A tryptophan lying among several other aromatic residues marks the binding site on this target, an SH3 domain-containing protein from Bacillota. The binder is a nanobody, and both chains are numbered sequentially.

Target sequence: MVIRSYESSSPDPIVLRKGERVILGQTYEGEENWPHWVFCSKPDRSQGGWVPEQIISRGIEDGVIKENYSAKELTMAENEVVQGLKELNGWVWCKRLNNHEIGWFPKDNLKELT

Starting nanobody: QVQLQESGGGLVQAGGSLRLSCAASGSISRVLLDGWYRQAPGKQRELLASITSDGSTYYADSVKDRFTISRDNAKNTVYLQINSLKPEDTAVYYCNSLFQLRPLSVEWYWGQGTQVTVSS

Predicted complex (target, then binder):
């Protein structure tokens, strides 16, 4: 259940396919302690975005993506109910139950139902 | 909001050099990627060079060895040194920057452009 709203402001999230090559950049640094997110850009520099380190097979200056990935985030208000599909690095890949929309949402803004 | 402003363009003779600047102002957040592009009349905009926040650079083959991108983090300014200019380098030159907007959100900003005209 969502216990604190979050509004996405990412209008063009990076989308990557398994086997796609990316150029590696900096690791995310912030007060939220969201570790192991790596900035990746496409080789033609047309898109950039944050990618979990776990899905990157790292080379020297580039990497290969291990699975299909989207940086899409959900915008949700308090009391919405979601299905958590996986959790990485302080975020949850969620399915919104009322419309089947899927995307990332901050773990700290969610509470498990018991 | 972030605003980008290019400067340093103008008229120059073939073989000459210019240093273009792209200054960022406003609510400056963490920059992730900077780029320089150009667009000549009737042509598509082309990427010339880019630089990551950790200093990795990219150059298009058409300008490799003549153009150099650099960044001054203290001034929030990206530079493009353009040497050995040719009439075919005549275009409007644009910078863009990708900023971290929220912890894991990003947003592109573009400058208005600066004209470079190379006379023969």
């Amino acid at each position: 259940m969502v216990i604190r709203s979050y509004e996405s402001s990412s209008p063009d999230p990076i989308v990557l396919r398994k086997g796609e090559r990316v150029i590696l950049g900096q690791t995310y640094e912030g007060e939220e302690n969201w570790p192991h997110w790596v900035f990746c850009s496409k080789p033609d520099r047309s898109q950039g975005g944050w990618v979990p380190e776990q899905i990157i097979s790292r080379g020297i200056e580039d990497g290969v993506i291990k699975e299909n990935y989207s940086a899409k985030e959900l915008t949700m208000a308090e009391n919405e109910v979601v299905q958590g599909l996986k959790e990485l690095n302080g975020w949850v890949w969620c399915k919104r139950l009322n419309n089947h929309e899927i995307g990332w949402f901050p773990k700290d803004n969610l509470k498990e139902l018991t | 909001q972030v605003q980008l402003q290019e400067s340093g363009g103008g008229l120059v003779q073939a073989g000459g050099s210019l240093r273009l600047s792209c200054a960022a102002s406003g609510s400056i957040s963490r920059v992730l990627l900077d780029g320089w592009y150009r667009q000549a009349p009737g042509k598509q905009r082309e990427l010339l060079a880019s630089i990551t926040s950790d200093g990795s650079t990219y150059y298009a083959d058409s300008v490799k060895d003549r153009f150099t991108i650099s960044r001054d983090n203290a001034k929030n300014t990206v530079y493009l040194q353009i040497n050995s200019l040719k009439p075919e380098d005549t275009a409007v030159y644009y910078c863009n920057s990708l900023f971290q907007l929220r912890p894991l959100s990003v947003e592109w900003y573009w400058g208005q452009g600066t004209q470079v005209t190379v006379s023969s």

All structures and outcomes here come from computation, with nothing measured in the laboratory. Each round alters the incumbent, the best design so far, which stays in place unless a variant beats it.

## Round 1: L101R

Problem: After L101R in CDR3, how well does this binder bind?

Solution: About as well as before, by prediction, so Leu101 stays. The leucine rests against target Ser9. The arginine variant has no reliable pose, so contacts cannot explain the tie.

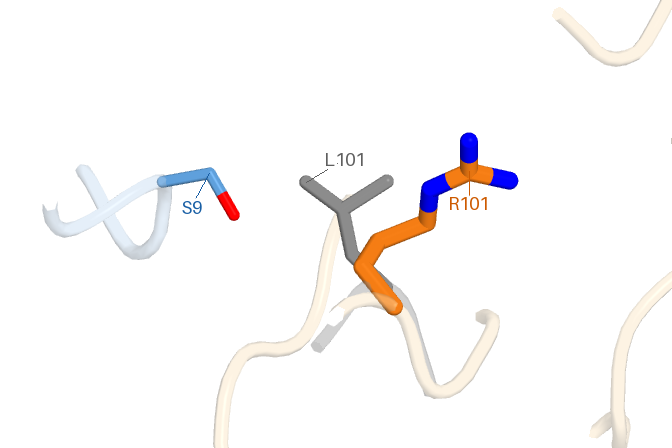
L101R beside target Ser9, with the old side chain gray, the new one orange and target residues blue. In every panel, a dashed line is a polar contact in that particular model; only those that persist from model to model count as bonds in the text.

## Round 2: P103G

Problem: Does P103G in CDR3 favour or disfavour binding?

Solution: It strongly favours predicted binding and is carried forward. Pro103 lies against target Tyr28 and Trp34, whereas glycine only grazes these and Tyr6. Removing proline's rigid ring may let the loop settle better, and neighbouring binder Leu104 now reaches Trp34 too.

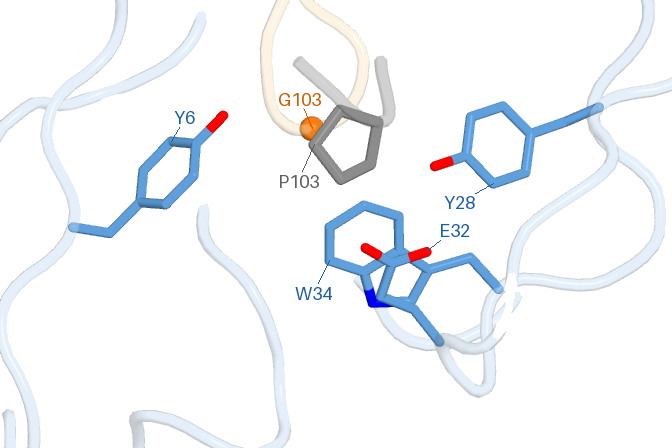
P103G with target Tyr6, Tyr28, Glu32 and Trp34.

## Round 3: S53G+Q100T+G103R+L104V

Problem: True or false: S53G+Q100T+G103R+L104V binds less tightly than the incumbent.

Solution: True; predicted binding is far weaker. In the incumbent, CDR2 Ser53 hydrogen-bonds to target Gln26, while CDR3 Gln100, Gly103 and Leu104 face the aromatic cluster around target Tyr28. The variant cannot be placed confidently, and no single change can be blamed.

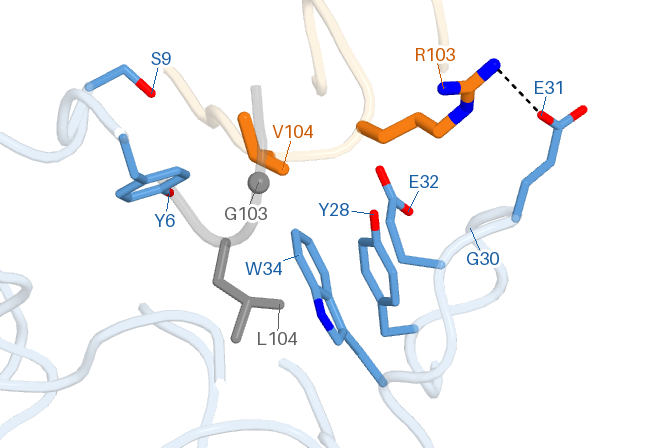
L104V and G103R near target Tyr6, Tyr28 and Trp34.

## Round 4: S50Y+S53N+L101T+S105L

Problem: How does S50Y+S53N+L101T+S105L affect the thermodynamic favourability of binding?

Solution: The computed favourability drops sharply, with no dependable pose. Binder Ser50, Ser53 and Ser105 normally hydrogen-bond to target Arg45, Gln26 and Glu73 respectively, and Leu101 touches Ser9. Larger residues may disrupt these small polar contacts, though the effects cannot be separated.

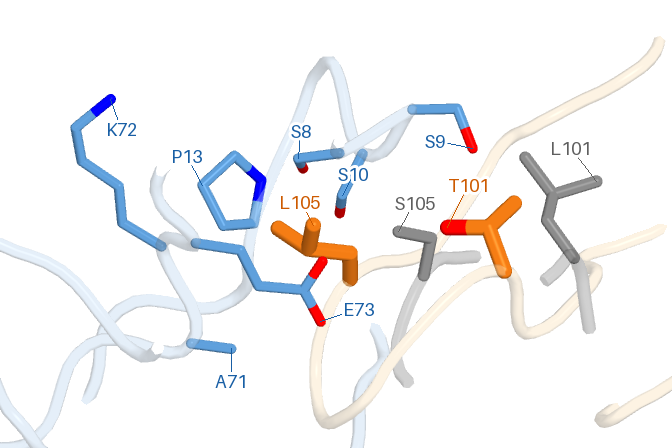
S105L and L101T laid onto the earlier pose, near target Ser9, Ser10 and Glu73.

## Round 5: R30N+L32V+L104V+S105G

Problem: True or false: R30N+L32V+L104V+S105G would outperform the incumbent.

Solution: False; it is predicted to fall far short, and its pose is uncertain. In CDR1, Arg30 only skims the target, but Leu32 meets target Gln26, Phe39 and Trp50. Shortening both leucines while removing Ser105's hydroxyl plausibly sacrifices packing and hydrogen bonding together.

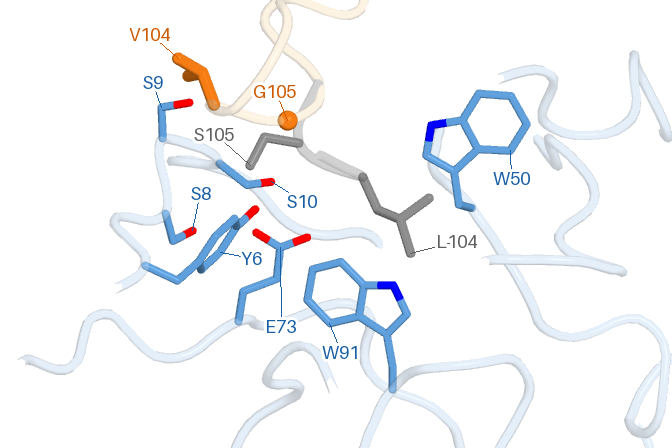
L104V and S105G laid onto the earlier pose, near target Trp50, Glu73 and Trp91.

## Round 6: L33F+R102Y

Problem: With L33F+R102Y, how well does the nanobody bind?

Solution: Probably much less well, the prediction says. CDR1 Leu33 sits against target Phe39 and Arg45, and CDR3 Arg102 brushes Tyr6. Either new ring might crowd the interface, but without a trustworthy pose that remains a guess.

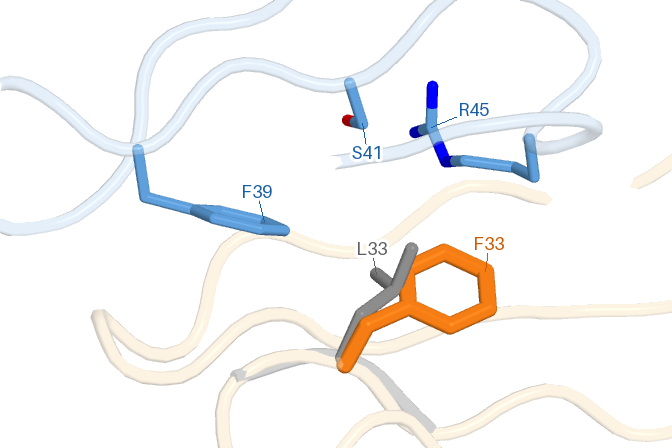
L33F laid onto the earlier pose, with target Phe39, Ser41 and Arg45.

## Round 7: L101Q

Problem: Comment on whether L101Q favours or disfavours binding.

Solution: It is predicted to do neither, and is not kept. Glutamine touches target Ser9 more lightly than leucine does. Elsewhere, binder Trp108 gains contact with target Gln47 while binder Tyr58 leaves Arg45. Position 101 appears tolerant.

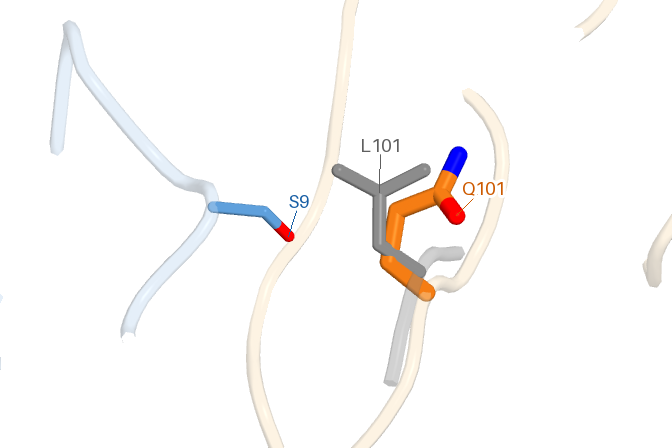
L101Q beside target Ser9.

## Round 8: S50V

Problem: True or false: the S50V variant binds less tightly than the incumbent.

Solution: True, and by a wide predicted margin. Valine in this CDR2 position still contacts target Arg45 but loses serine's hydrogen bond. The charged arginine apparently needs a polar partner here, which valine's methyl groups cannot supply.

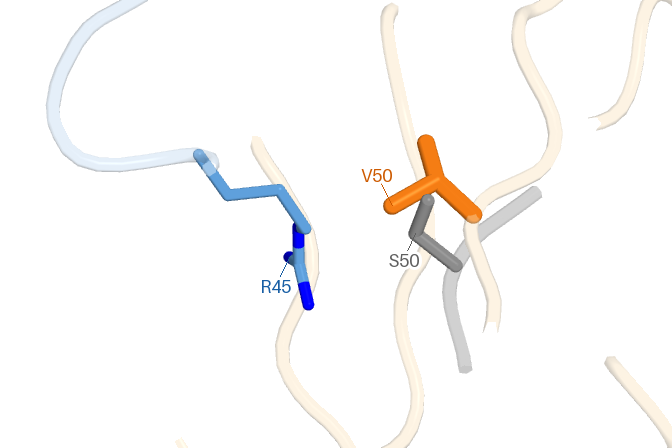
S50V beside target Arg45.

## Round 9: D54N+F99I

Problem: What does D54N+F99I do to the favourability of binding?

Solution: It goes up in the model, and both changes are kept. CDR2 Asn54 settles against target Gly25, which aspartate hardly reaches; a neutral amide may suit that backbone better. CDR3 position 99 makes no steady contact either way. Binder Arg102 closes on target Tyr6 as Leu101 loosens from Ser9. Neither change earns sole credit.

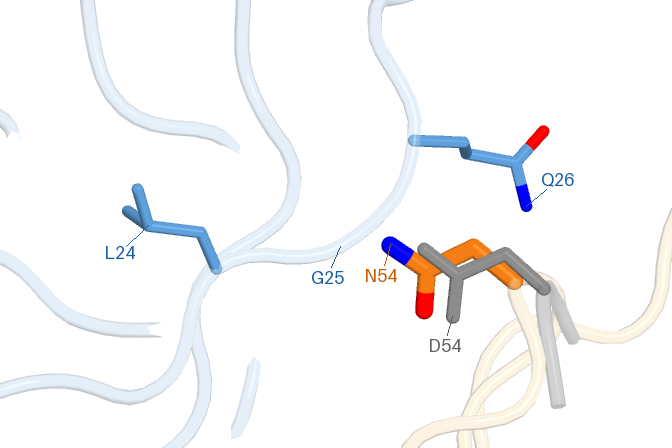
D54N with target Leu24, Gly25 and Gln26.

## Round 10: V31I+G103D

Problem: True or false: V31I+G103D would beat the incumbent.

Solution: False; it is expected to do far worse, and no convincing pose emerges. CDR1 Val31 just reaches target Gln26, while Gly103 skirts Tyr6, Tyr28, Trp34 and Trp91. A carboxylate may sit poorly among those rings, although the isoleucine could contribute.

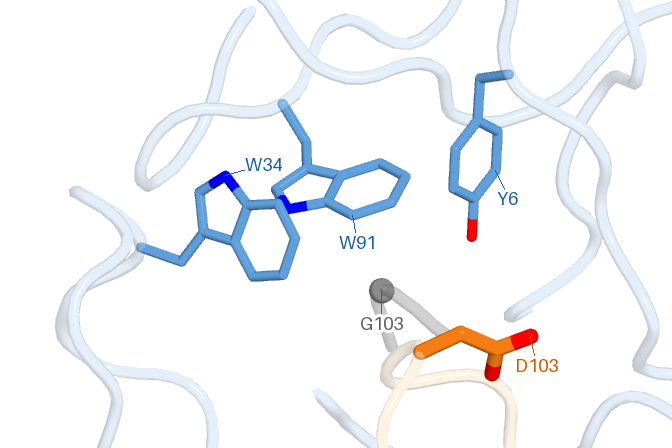
G103D laid onto the earlier pose, with target Tyr6, Trp34 and Trp91.

## Round 11: T52L

Problem: After T52L in CDR2, how well does this binder bind?

Solution: Better than before, by prediction, so it becomes the incumbent. Threonine has no lasting target contact, whereas the longer, nonpolar leucine reaches target Phe39, a likely source of the gain. Binder Asn54 also gains a hydrogen bond to the backbone of target Leu24, though Arg102 loses its packing against Tyr6.

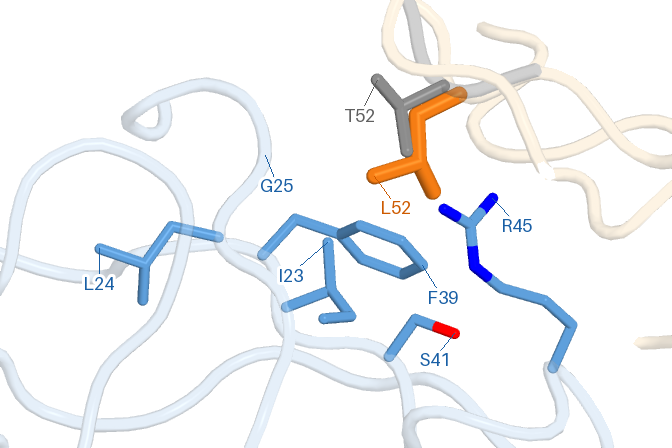
T52L with target Ile23, Leu24, Phe39 and Arg45.

## Round 12: L32N+S53E+L101Q+E107R

Problem: Does L32N+S53E+L101Q+E107R help or hinder binding?

Solution: It helps predicted binding, and all four changes are carried forward. Asn32 gives up leucine's contact with target Trp50 but keeps Phe39 and hydrogen-bonds to Gln26. Glu53 lies against Gln26 without serine's hydrogen bond. In CDR3, Gln101 meets target Ser9 more firmly, Arg107 reaches Pro11 where glutamate only grazed Ser9, and Ser105 bonds to Ser9's backbone. Binder Arg30 loses a bond to the backbone of target Glu29. The gain belongs to the combination.

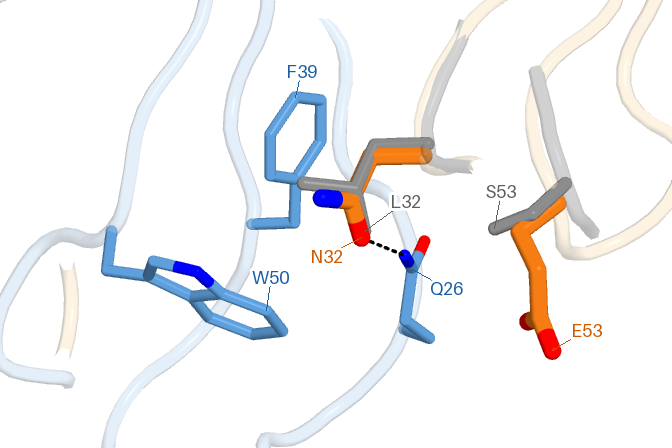
L32N and S53E with target Gln26, Phe39 and Trp50.

## Round 13: R30L+T57S

Problem: True or false: R30L+T57S binds less tightly than the incumbent.

Solution: False; predicted binding is roughly equal, so the incumbent stays. Arg30 brushes target Tyr28, Glu29 and Trp50, and leucine brushes Gln26 and Trp50. CDR2 position 57 scarcely reaches Arg45 with either residue. Binder Leu52 adds contact with target Ile23, to no evident benefit.

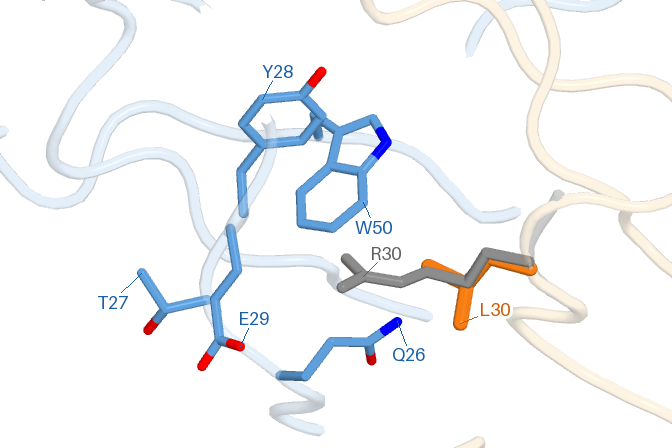
R30L near target Gln26, Tyr28, Glu29 and Trp50.

## Round 14: R30N

Problem: How is the favourability of binding affected by R30N?

Solution: It is essentially unchanged in the model, and Arg30 remains. The shorter asparagine loses arginine's glancing contacts, which suggests that they contribute little.

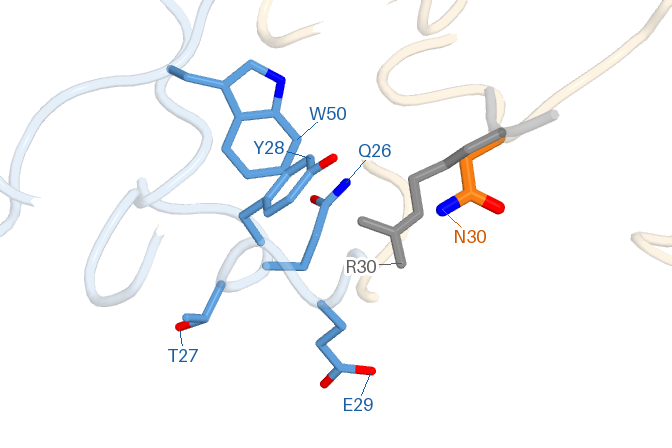
R30N near target Tyr28, Glu29 and Trp50.

## Round 15: L98F+L104Y

Problem: True or false: L98F+L104Y would outperform the incumbent.

Solution: False; it is predicted to underperform badly, with no reliable pose. CDR3 Leu98 rests on target Phe39 and Gly48, while Leu104 nestles among Tyr28, Trp34, Trp37, Trp50 and Trp91. Either spot may be too tight for a ring.

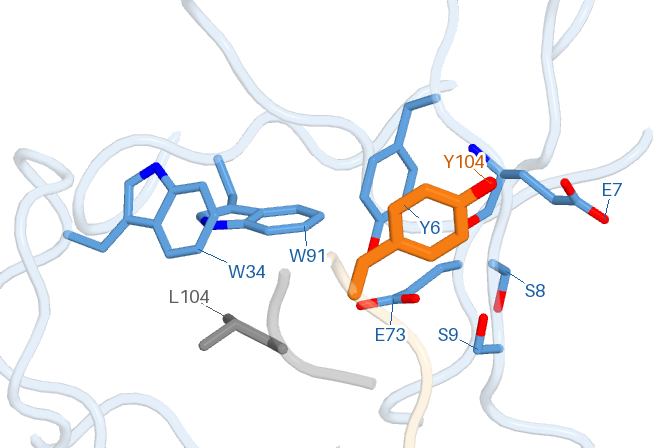
L104Y laid onto the earlier pose, near target Tyr6, Trp34, Glu73 and Trp91.

## Round 16: L104I

Problem: Following L104I, how well does the nanobody bind?

Solution: Less well, according to the prediction, so Leu104 stays. Isoleucine keeps target Trp37, Trp50 and Trp91 but loses Tyr28 and Trp34, and binder Ser105 loses its bond to Ser9's backbone. These isomers branch at different carbons, so shape seems to matter beyond hydrophobicity.

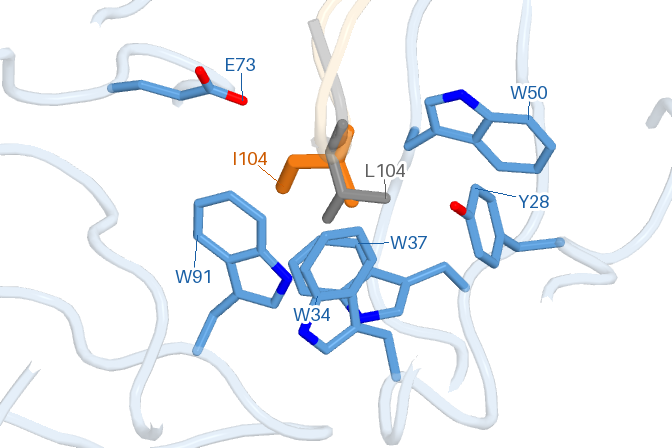
L104I with target Tyr28, Trp34, Trp37, Trp50 and Trp91.

## What the target wants

The best design is the Round 12 variant, carrying L32N+T52L+S53E+D54N+F99I+L101Q+P103G+E107R. It is predicted to bind far better than the start, with a confidently modelled interface.

Final nanobody: QVQLQESGGGLVQAGGSLRLSCAASGSISRVNLDGWYRQAPGKQRELLASILENGSTYYADSVKDRFTISRDNAKNTVYLQINSLKPEDTAVYYCNSLIQQRGLSVRWYWGQGTQVTVSS

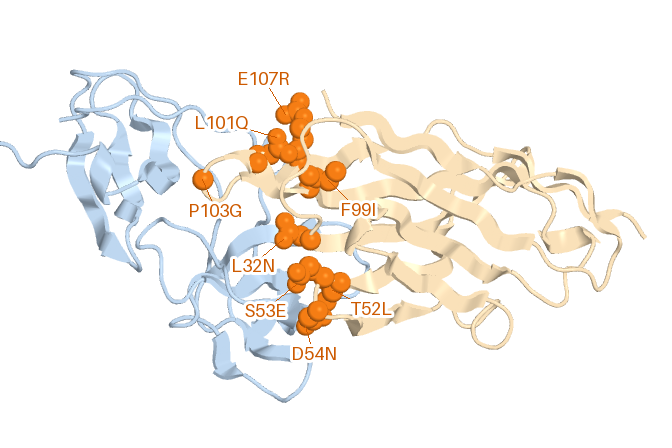
The final complex, with the target pale blue, the binder pale orange and changed side chains as orange spheres.

The predictions favour leucine at binder position 104, filling the target's aromatic pocket, with flexible glycine just before it. They also favour a small hydrogen-bonding residue, Ser50, against target Arg45, and an aliphatic Leu52 joining Leu33 and Leu98 around target Phe39.

Polar contacts complete the modelled interface, though their individual worth is untested: binder Ser105 bonds to target Tyr6, Ser9 and Glu73, Asn32 to Gln26, Gln100 to Trp50, and Asn54 to the Leu24 backbone. Binder positions 30 and 101 tolerate varied side chains.

The predictions argue against proline at 103, valine at 50 and isoleucine at 104. More tentatively, since these changes come only in combinations, they discourage charged residues at 103, valine at 104, replacing Ser105, and aromatic rings in place of the interface leucines.